# Fitting a nanobody to a Bacillaceae phage protein

The surface this nanobody covers on its target, a phage protein from Bacillaceae, spans several strands, one side of a helix and a loop near the chain's end. It mixes hydrophobic side chains with glutamates.

Target sequence: MGGRPQKEWAIYKGDQFVFMGTTNECAKELGVHPDTIRFYSTPIYKKRLEKRGNLDNSTVVVDLGEVQEND

Starting nanobody: QVQLQESGGGLVQAGGSLRLSCAASERTFSRYITGWFRQAPGREREFLAQISRTGRITYYAESVKDRTTISRDNAKNTVYLEMNNLNADDTGIYFCAAARRGSRASEASYNYWGQGTQVTVSS

Folding the sequences together gives this model.
Amino acid sequence: MGGRPQKEWAIYKGDQFVFMGTTNECAKELGVHPDTIRFYSTPIYKKRLEKRGNLDNSTVVVDLGEVQEND
Amino acid sequence: QVQLQESGGGLVQAGGSLRLSCAASERTFSRYITGWFRQAPGREREFLAQISRTGRITYYAESVKDRTTISRDNAKNTVYLEMNNLNADDTGIYFCAAARRGSRASEASYNYWGQGTQVTVSS
């Protein structure tokens, strides 16, 4: 029954900070699946944003490392 | 549930520096995002800085980011705030706060609060 360790993330819209939390907390905050949070942190997603030139209005997620799950 | 106590306040000369400490009552303090706020007389409480549970990431209010550092020592259940180049506008009550869940870097994100420590900046 153990849950896997969750990473902490910082969510930015462009260069503006929006939210800091675990994968599940960020998913709930943005109204998305946790896998979407993980995808937002990938280089391939970030390269797609740069190619389109729309970084100012795009969601970017920075990986903060792993933490223990909260209750 | 978690009890927070700020220390390190007092009278500081303009141009000087301040180091505040926030000590927690529980060894699980490392499971909380922790932030610092302050409230000047007649003003709303304002966010200054927050630090992730592991201490790896910090976020600062734009108005203070160039002269402020938040840090934590989870082995000591303590979070610190350093602020340099103080001026009269920095006078106020400084609060430590802990968020059980994620944080928008806003007062509403924080569930547990210390009683605050007074900082007074003189010329």

Every structure and outcome here is a prediction, with no affinity measurement behind it. Numbering is sequential along each chain rather than by an antibody scheme. All substitutions are in the binder, and each mutant is built on and compared with the baseline, the best design so far.

## 1. Positions 53 and 104

Problem: In CDR2, R53 forms salt bridges with target E8 and E25. In CDR3, R104 pairs with target E29 and lies against F19. What does R53→T/R104→K do?

Solution: It is expected to reduce affinity sharply, and no reliable pose emerges. Lysine keeps its charge, so losing the two salt bridges of R53 is the likelier cause, though neither substitution is isolated.

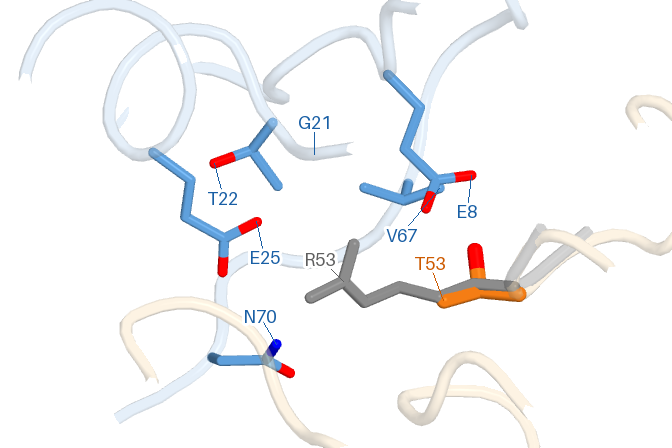
R53→T, overlaid on the earlier design's pose near E8 and E25, with the old side chain gray, the new orange and target residues blue. The close-ups each come from a single predicted structure, whose polar contacts are dashed; some don't hold up in repeat predictions, and the text doesn't count them.

## 2. Positions 53 and 103

Problem: Besides its salt bridges, R53 touches target V67, while S103 hydrogen-bonds to target M20, backbone to backbone. How does R53→W/S103→N fare?

Solution: A large drop in affinity is expected, and the binder's placement is uncertain. Tryptophan offers bulk but no positive charge, which probably suits the two glutamates poorly.

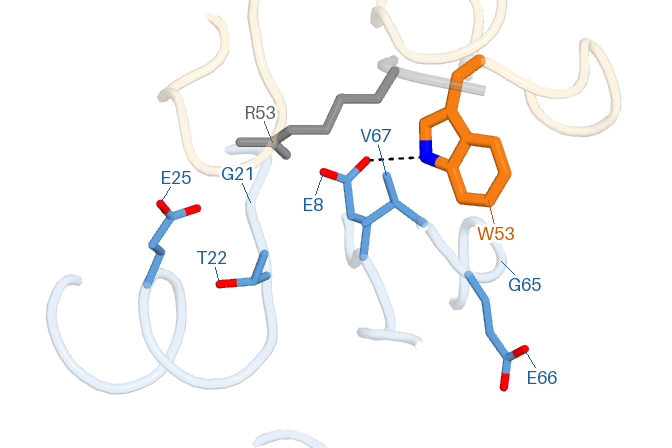
R53→W with target E8, E25 and V67.

## 3. Positions 50, 54 and 103

Problem: Q50 grazes target F17 and M20, T54 grazes target E8, L64, E66 and V67, and S103 bonds to the M20 backbone. What follows from Q50→V/T54→R/S103→W?

Solution: Affinity is expected to stay about the same, so the baseline stands. V50 meets target M20, R54 bonds to the target E66 backbone, and W103 keeps its backbone bond while covering F17 and M20. Binder A105 loses F17, perhaps offsetting these additions.

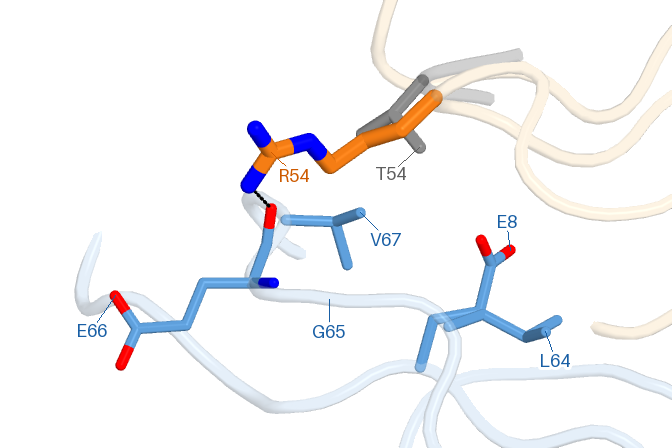
T54→R with target G65, E66 and V67.

## 4. Positions 53 and 105

Problem: R53 bridges target E8 and E25, and A105 rests on target F17. What happens with R53→N/A105→I?

Solution: This pair is expected to reduce affinity greatly, leaving no dependable pose. Asparagine can hydrogen-bond, but is probably too short and too neutral to replace arginine. Isoleucine may contribute too.

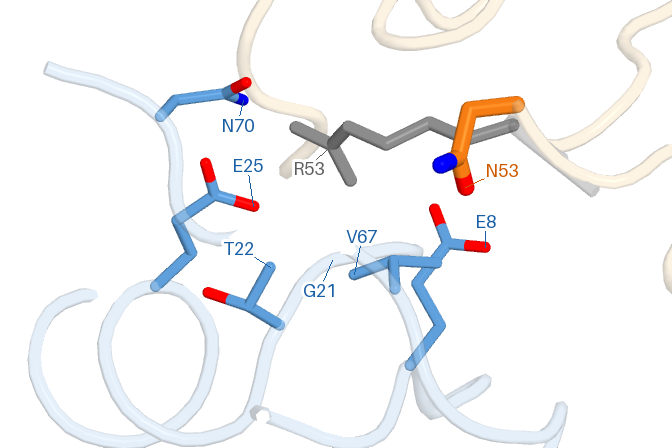
R53→N, overlaid on the earlier design's pose near target E8 and E25.

## 5. Positions 59 and 103

Problem: Y59 lies against target F17, and S103 pairs with the target M20 backbone. What about Y59→I/S103→Y?

Solution: Expected affinity falls steeply, and the complex cannot be placed with confidence. Mutant 3 accommodated tryptophan at 103, so bulk there is a weak explanation. Losing the aromatic contact at 59 seems more plausible.

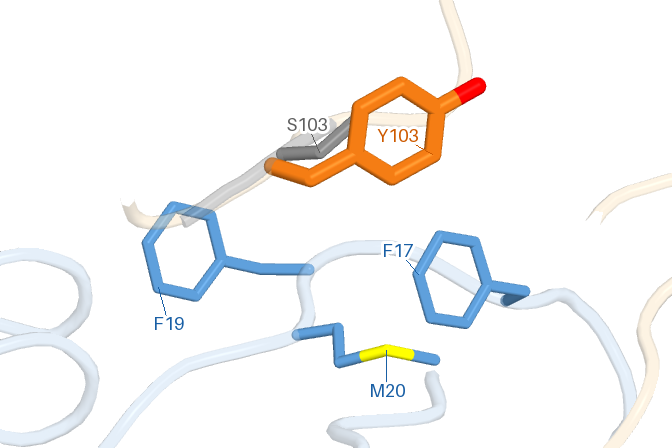
S103→Y with target F17, F19 and M20.

## 6. Positions 102 and 103

Problem: G102 and S103 hydrogen-bond through their backbones to target E25 and M20, respectively. What comes of G102→M/S103→T?

Solution: The mutant is expected to reduce affinity severely and has no convincing pose. Glycine permits backbone angles that other residues resist, so replacing it may distort the loop, although threonine could share the blame.

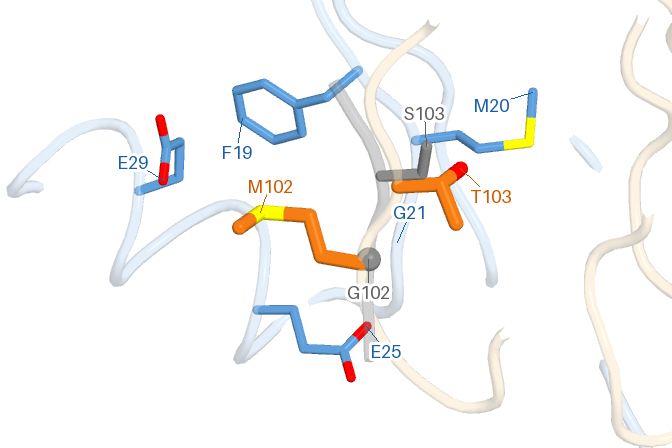
G102→M/S103→T with target F19, M20 and E25.

## 7. Positions 57 and 108

Problem: I57 touches target L64, while A108 has no lasting target contact. What does I57→L/A108→E do?

Solution: It is expected to enhance affinity and becomes the baseline. L57 reaches target F17 and M20 as well as L64, and binder T54 gains a backbone hydrogen bond to target E8. Leucine branches farther from the backbone and may fill this hydrophobic patch better. E108 makes no lasting contact, but an indirect contribution is possible.

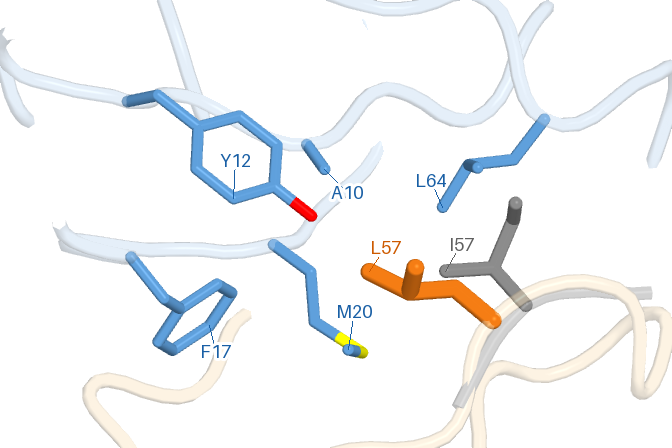
I57→L with target F17, M20 and L64.

## 8. Positions 52 and 103

Problem: S52 sits against target M20, whose backbone bonds to S103. How does S52→K/S103→A compare?

Solution: Much weaker affinity is expected. A103 preserves the backbone bond, but K52 leaves M20 for target L64, and binder T54 loses its backbone bond to target E8. A long, charged side chain may fit poorly where serine sat.

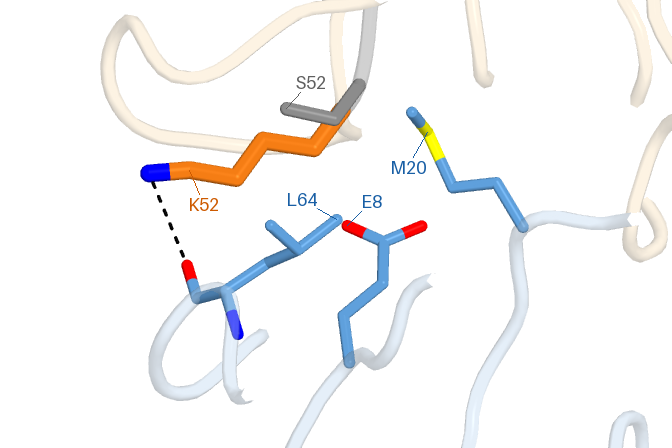
S52→K with target E8, M20 and L64.

## 9. Positions 31 and 52

Problem: In CDR1, R31 hydrogen-bonds to target Q68 and touches N70, while S52 contacts target M20. What follows from R31→Q/S52→H?

Solution: Together they are expected to reduce affinity sharply. Q31 touches target E69 instead, and H52 bonds to target E8. Meanwhile, binder R53 loses its backbone bond to E8 and its salt bridge to E25, suggesting that histidine disturbs its neighbour.

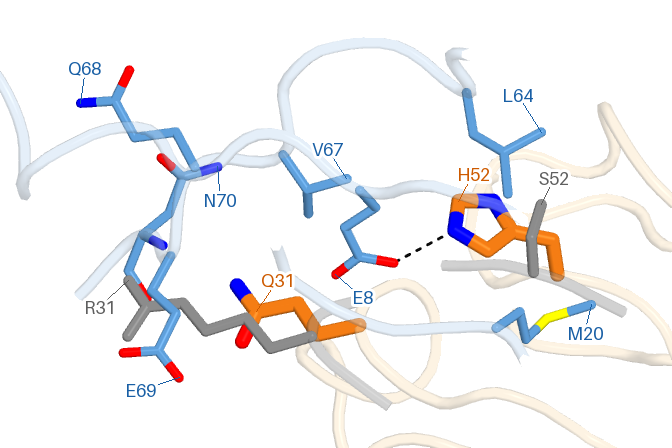
R31→Q/S52→H with target E8, M20, Q68 and E69.

## 10. Positions 33 and 104

Problem: I33 contacts target M20, and R104 meets target F19 and E29. What is the effect of I33→V/R104→Q?

Solution: The expected effect is reduced affinity. V33 still touches M20, and Q104 retains both partners, but its salt bridge becomes a hydrogen bond. Binder R101 also comes near the like-charged target K28. Poorer charge matching is a plausible cause.

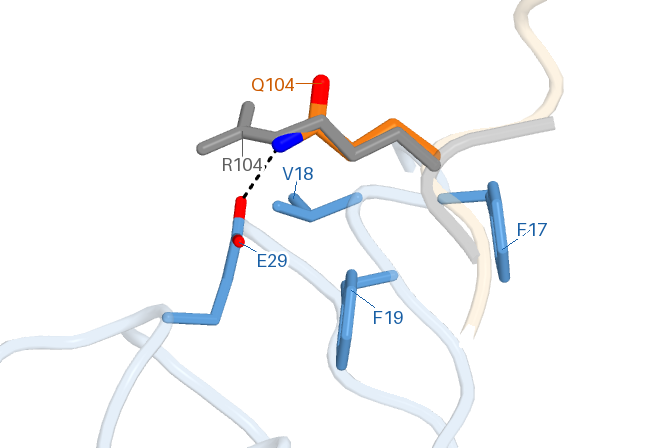
R104→Q with target F19 and E29.

## 11. Positions 57, 100 and 102

Problem: L57 covers target F17, M20 and L64, R100 contacts target N70 and D71, and G102 bonds to target E25. What about L57→D/R100→L/G102→R?

Solution: A steep loss of affinity is expected. D57 bonds to target Y12 but abandons F17, and L100 stays on N70. R102 forms a salt bridge with E25 while binder R53 loses its own. The new bonds probably cannot repay that loss and the cost of placing a charge among hydrophobic residues.

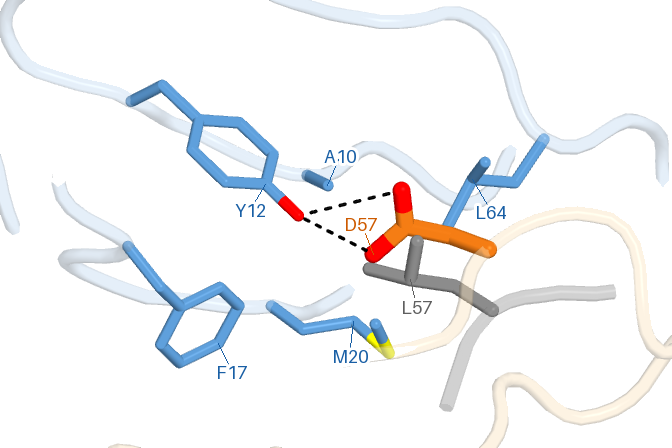
L57→D with target Y12, F17, M20 and L64.

## 12. Positions 33 and 104

Problem: I33 rests on target M20, and R104 pairs with target E29 beside F19. What does I33→Y/R104→Y do?

Solution: It is expected to reduce affinity greatly. Y33 adds contacts with target E8 and G21, while Y104 adds target V18 and hydrogen-bonds to E29. The extra contact apparently fails to make up for the lost salt bridge, and Y33 may also crowd the site.

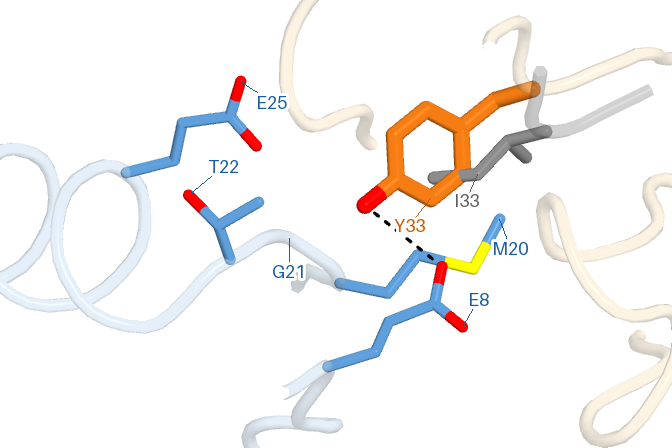
I33→Y with target E8, M20 and G21.

## 13. Positions 33 and 52

Problem: Both I33 and S52 lie against target M20. How does I33→H/S52→H fare?

Solution: Affinity is expected to decrease. Both histidines touch M20, but H52 again bonds to target E8 while binder R53 loses its backbone bond there. This repeat of mutant 9's pattern suggests that histidine at 52 interferes with the hold on E8.

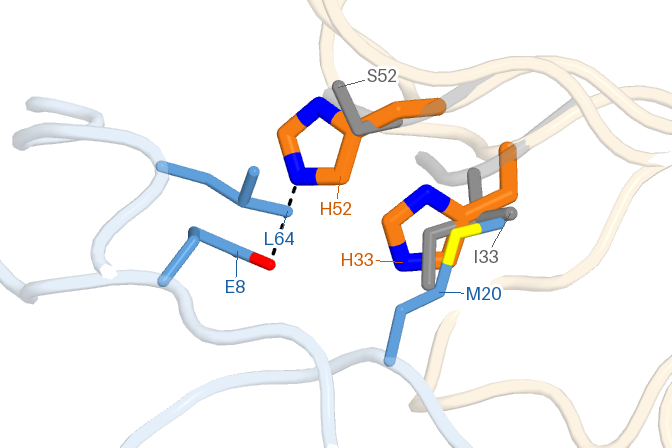
I33→H/S52→H with target E8, M20 and L64.

## 14. Positions 34 and 103

Problem: T34 has no persistent target contact, and S103 bonds to the target M20 backbone. What happens with T34→M/S103→A?

Solution: Enhanced affinity is expected, and this mutant becomes the baseline. A103 keeps the backbone bond, and binder T54 adds a hydrogen bond to target E8, although R31 loses target Q68. M34 stays off the target and might support the binder's fold. The credit cannot be divided, but alanine's presence here points to K52 as the trouble in mutant 8.

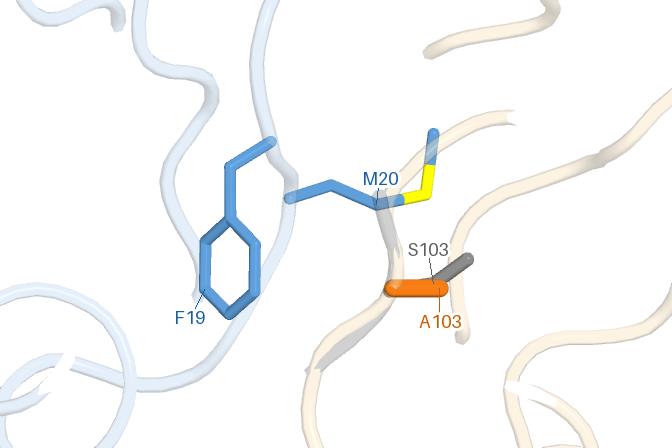
S103→A with target F19 and M20.

## 15. Positions 103 and 105

Problem: A103 bonds to the target M20 backbone, and A105 now only brushes target F17. What comes of A103→M/A105→Q?

Solution: The pair is expected to reduce affinity heavily. M103 keeps the bond and Q105 lies against F17, while binder S52 loses M20. These small shifts do not readily explain so large a drop.

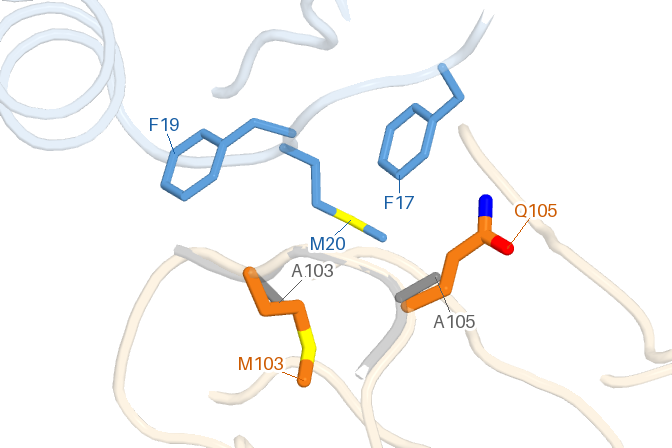
A103→M/A105→Q with target F17, F19 and M20.

## 16. Positions 53 and 104

Problem: R53 pairs with target E8 and E25, and R104 with target E29. What follows from R53→I/R104→E?

Solution: Expected affinity plunges. I53 retains the backbone bond to E8 and contact with target V67, but all three salt bridges vanish, and E104 sits near the like-charged E29. Lost attraction and added repulsion probably combine.

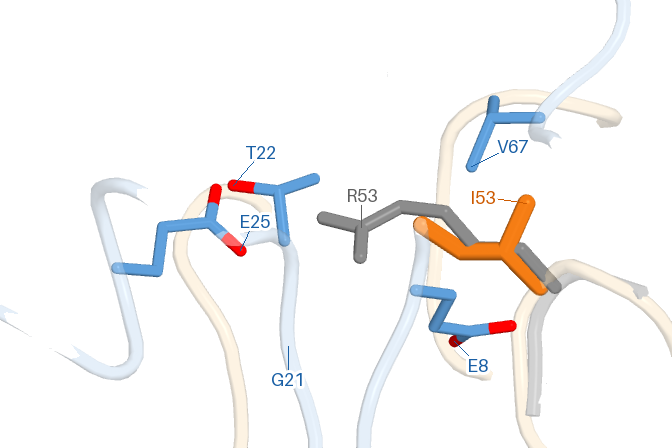
R53→I with target E8, E25 and V67.

## 17. Positions 53 and 57

Problem: R53 bridges target E8 and E25, while L57 spans target F17, M20 and L64. What about R53→L/L57→I?

Solution: This is expected to reduce affinity sharply, with no trustworthy pose. Isoleucine at 57 was compatible with the starting complex, so the missing arginine is the stronger suspect.

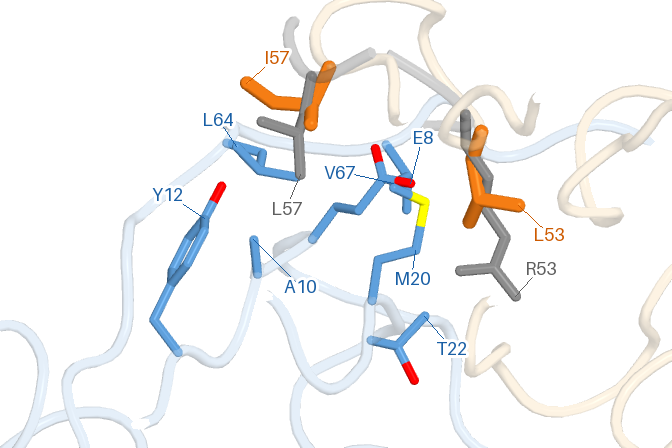
R53→L/L57→I with target E8, M20, L64 and V67.

## 18. Positions 32, 100 and 106

Problem: Y32 and S106 lack steady target contacts, and R100 now only skims target E25. What does Y32→L/R100→T/S106→N do?

Solution: It is expected to enhance affinity and becomes the baseline. T100 still only skims E25, and L32 and N106 make no steady contact. Contacts do not explain the gain, which may reflect a change in loop shape.

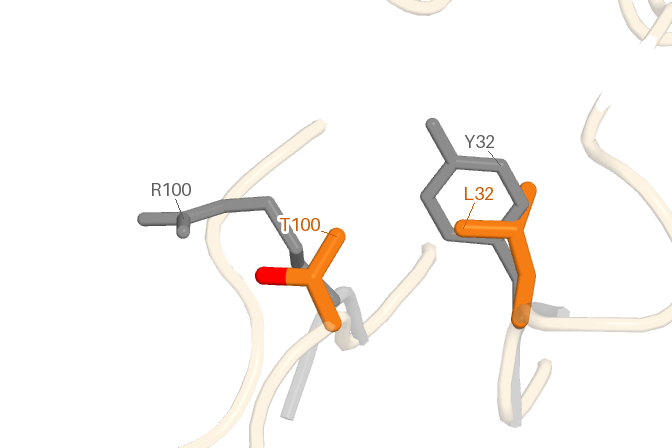
Y32→L/R100→T, with no target residue close enough to draw.

## What the target wants

Mutant 18 is the best design overall, with a confidently modelled interface and an expected affinity far above the starting nanobody's. It carries Y32→L/T34→M/I57→L/R100→T/S103→A/S106→N/A108→E.

Final sequence: QVQLQESGGGLVQAGGSLRLSCAASERTFSRLIMGWFRQAPGREREFLAQISRTGRLTYYAESVKDRTTISRDNAKNTVYLEMNNLNADDTGIYFCAAATRGARANEESYNYWGQGTQVTVSS

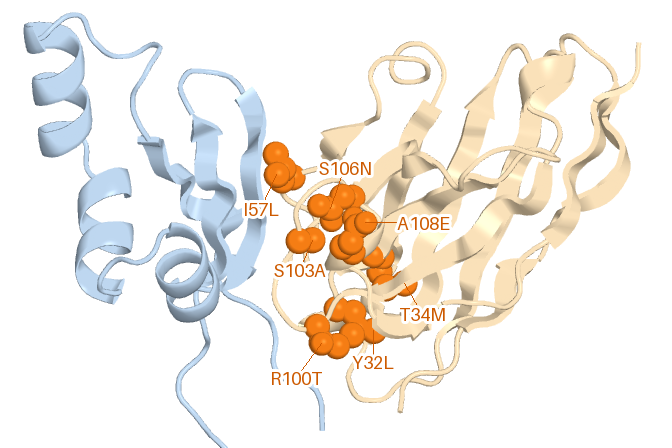
The final complex, with the target pale blue, the binder pale orange and side chains that differ from the start as orange spheres.

The predictions favor arginine at binder position 53, facing target E8 and E25, and at 104, facing target E29. Every mutant replacing either fares worse, though always alongside another substitution. Binder T54 adds hydrogen bonds to E8.

For the hydrophobic patch of target F17, M20 and L64, they favor leucine at binder position 57, flanked by I33, the small S52 and the aromatic Y59. In CDR3, binder G102 and A103 supply backbone bonds to target E25 and M20, and glycine appears worth keeping, while 103 can accept more than one size. Contacts from CDR1 to the target's terminal loop seem more changeable.

The predictions argue against neutralizing or reversing the two arginines, enlarging 52, or putting an acid at 57. New contacts that displace existing ones are a poor trade in these models, while positions with little direct contact remain worth exploring.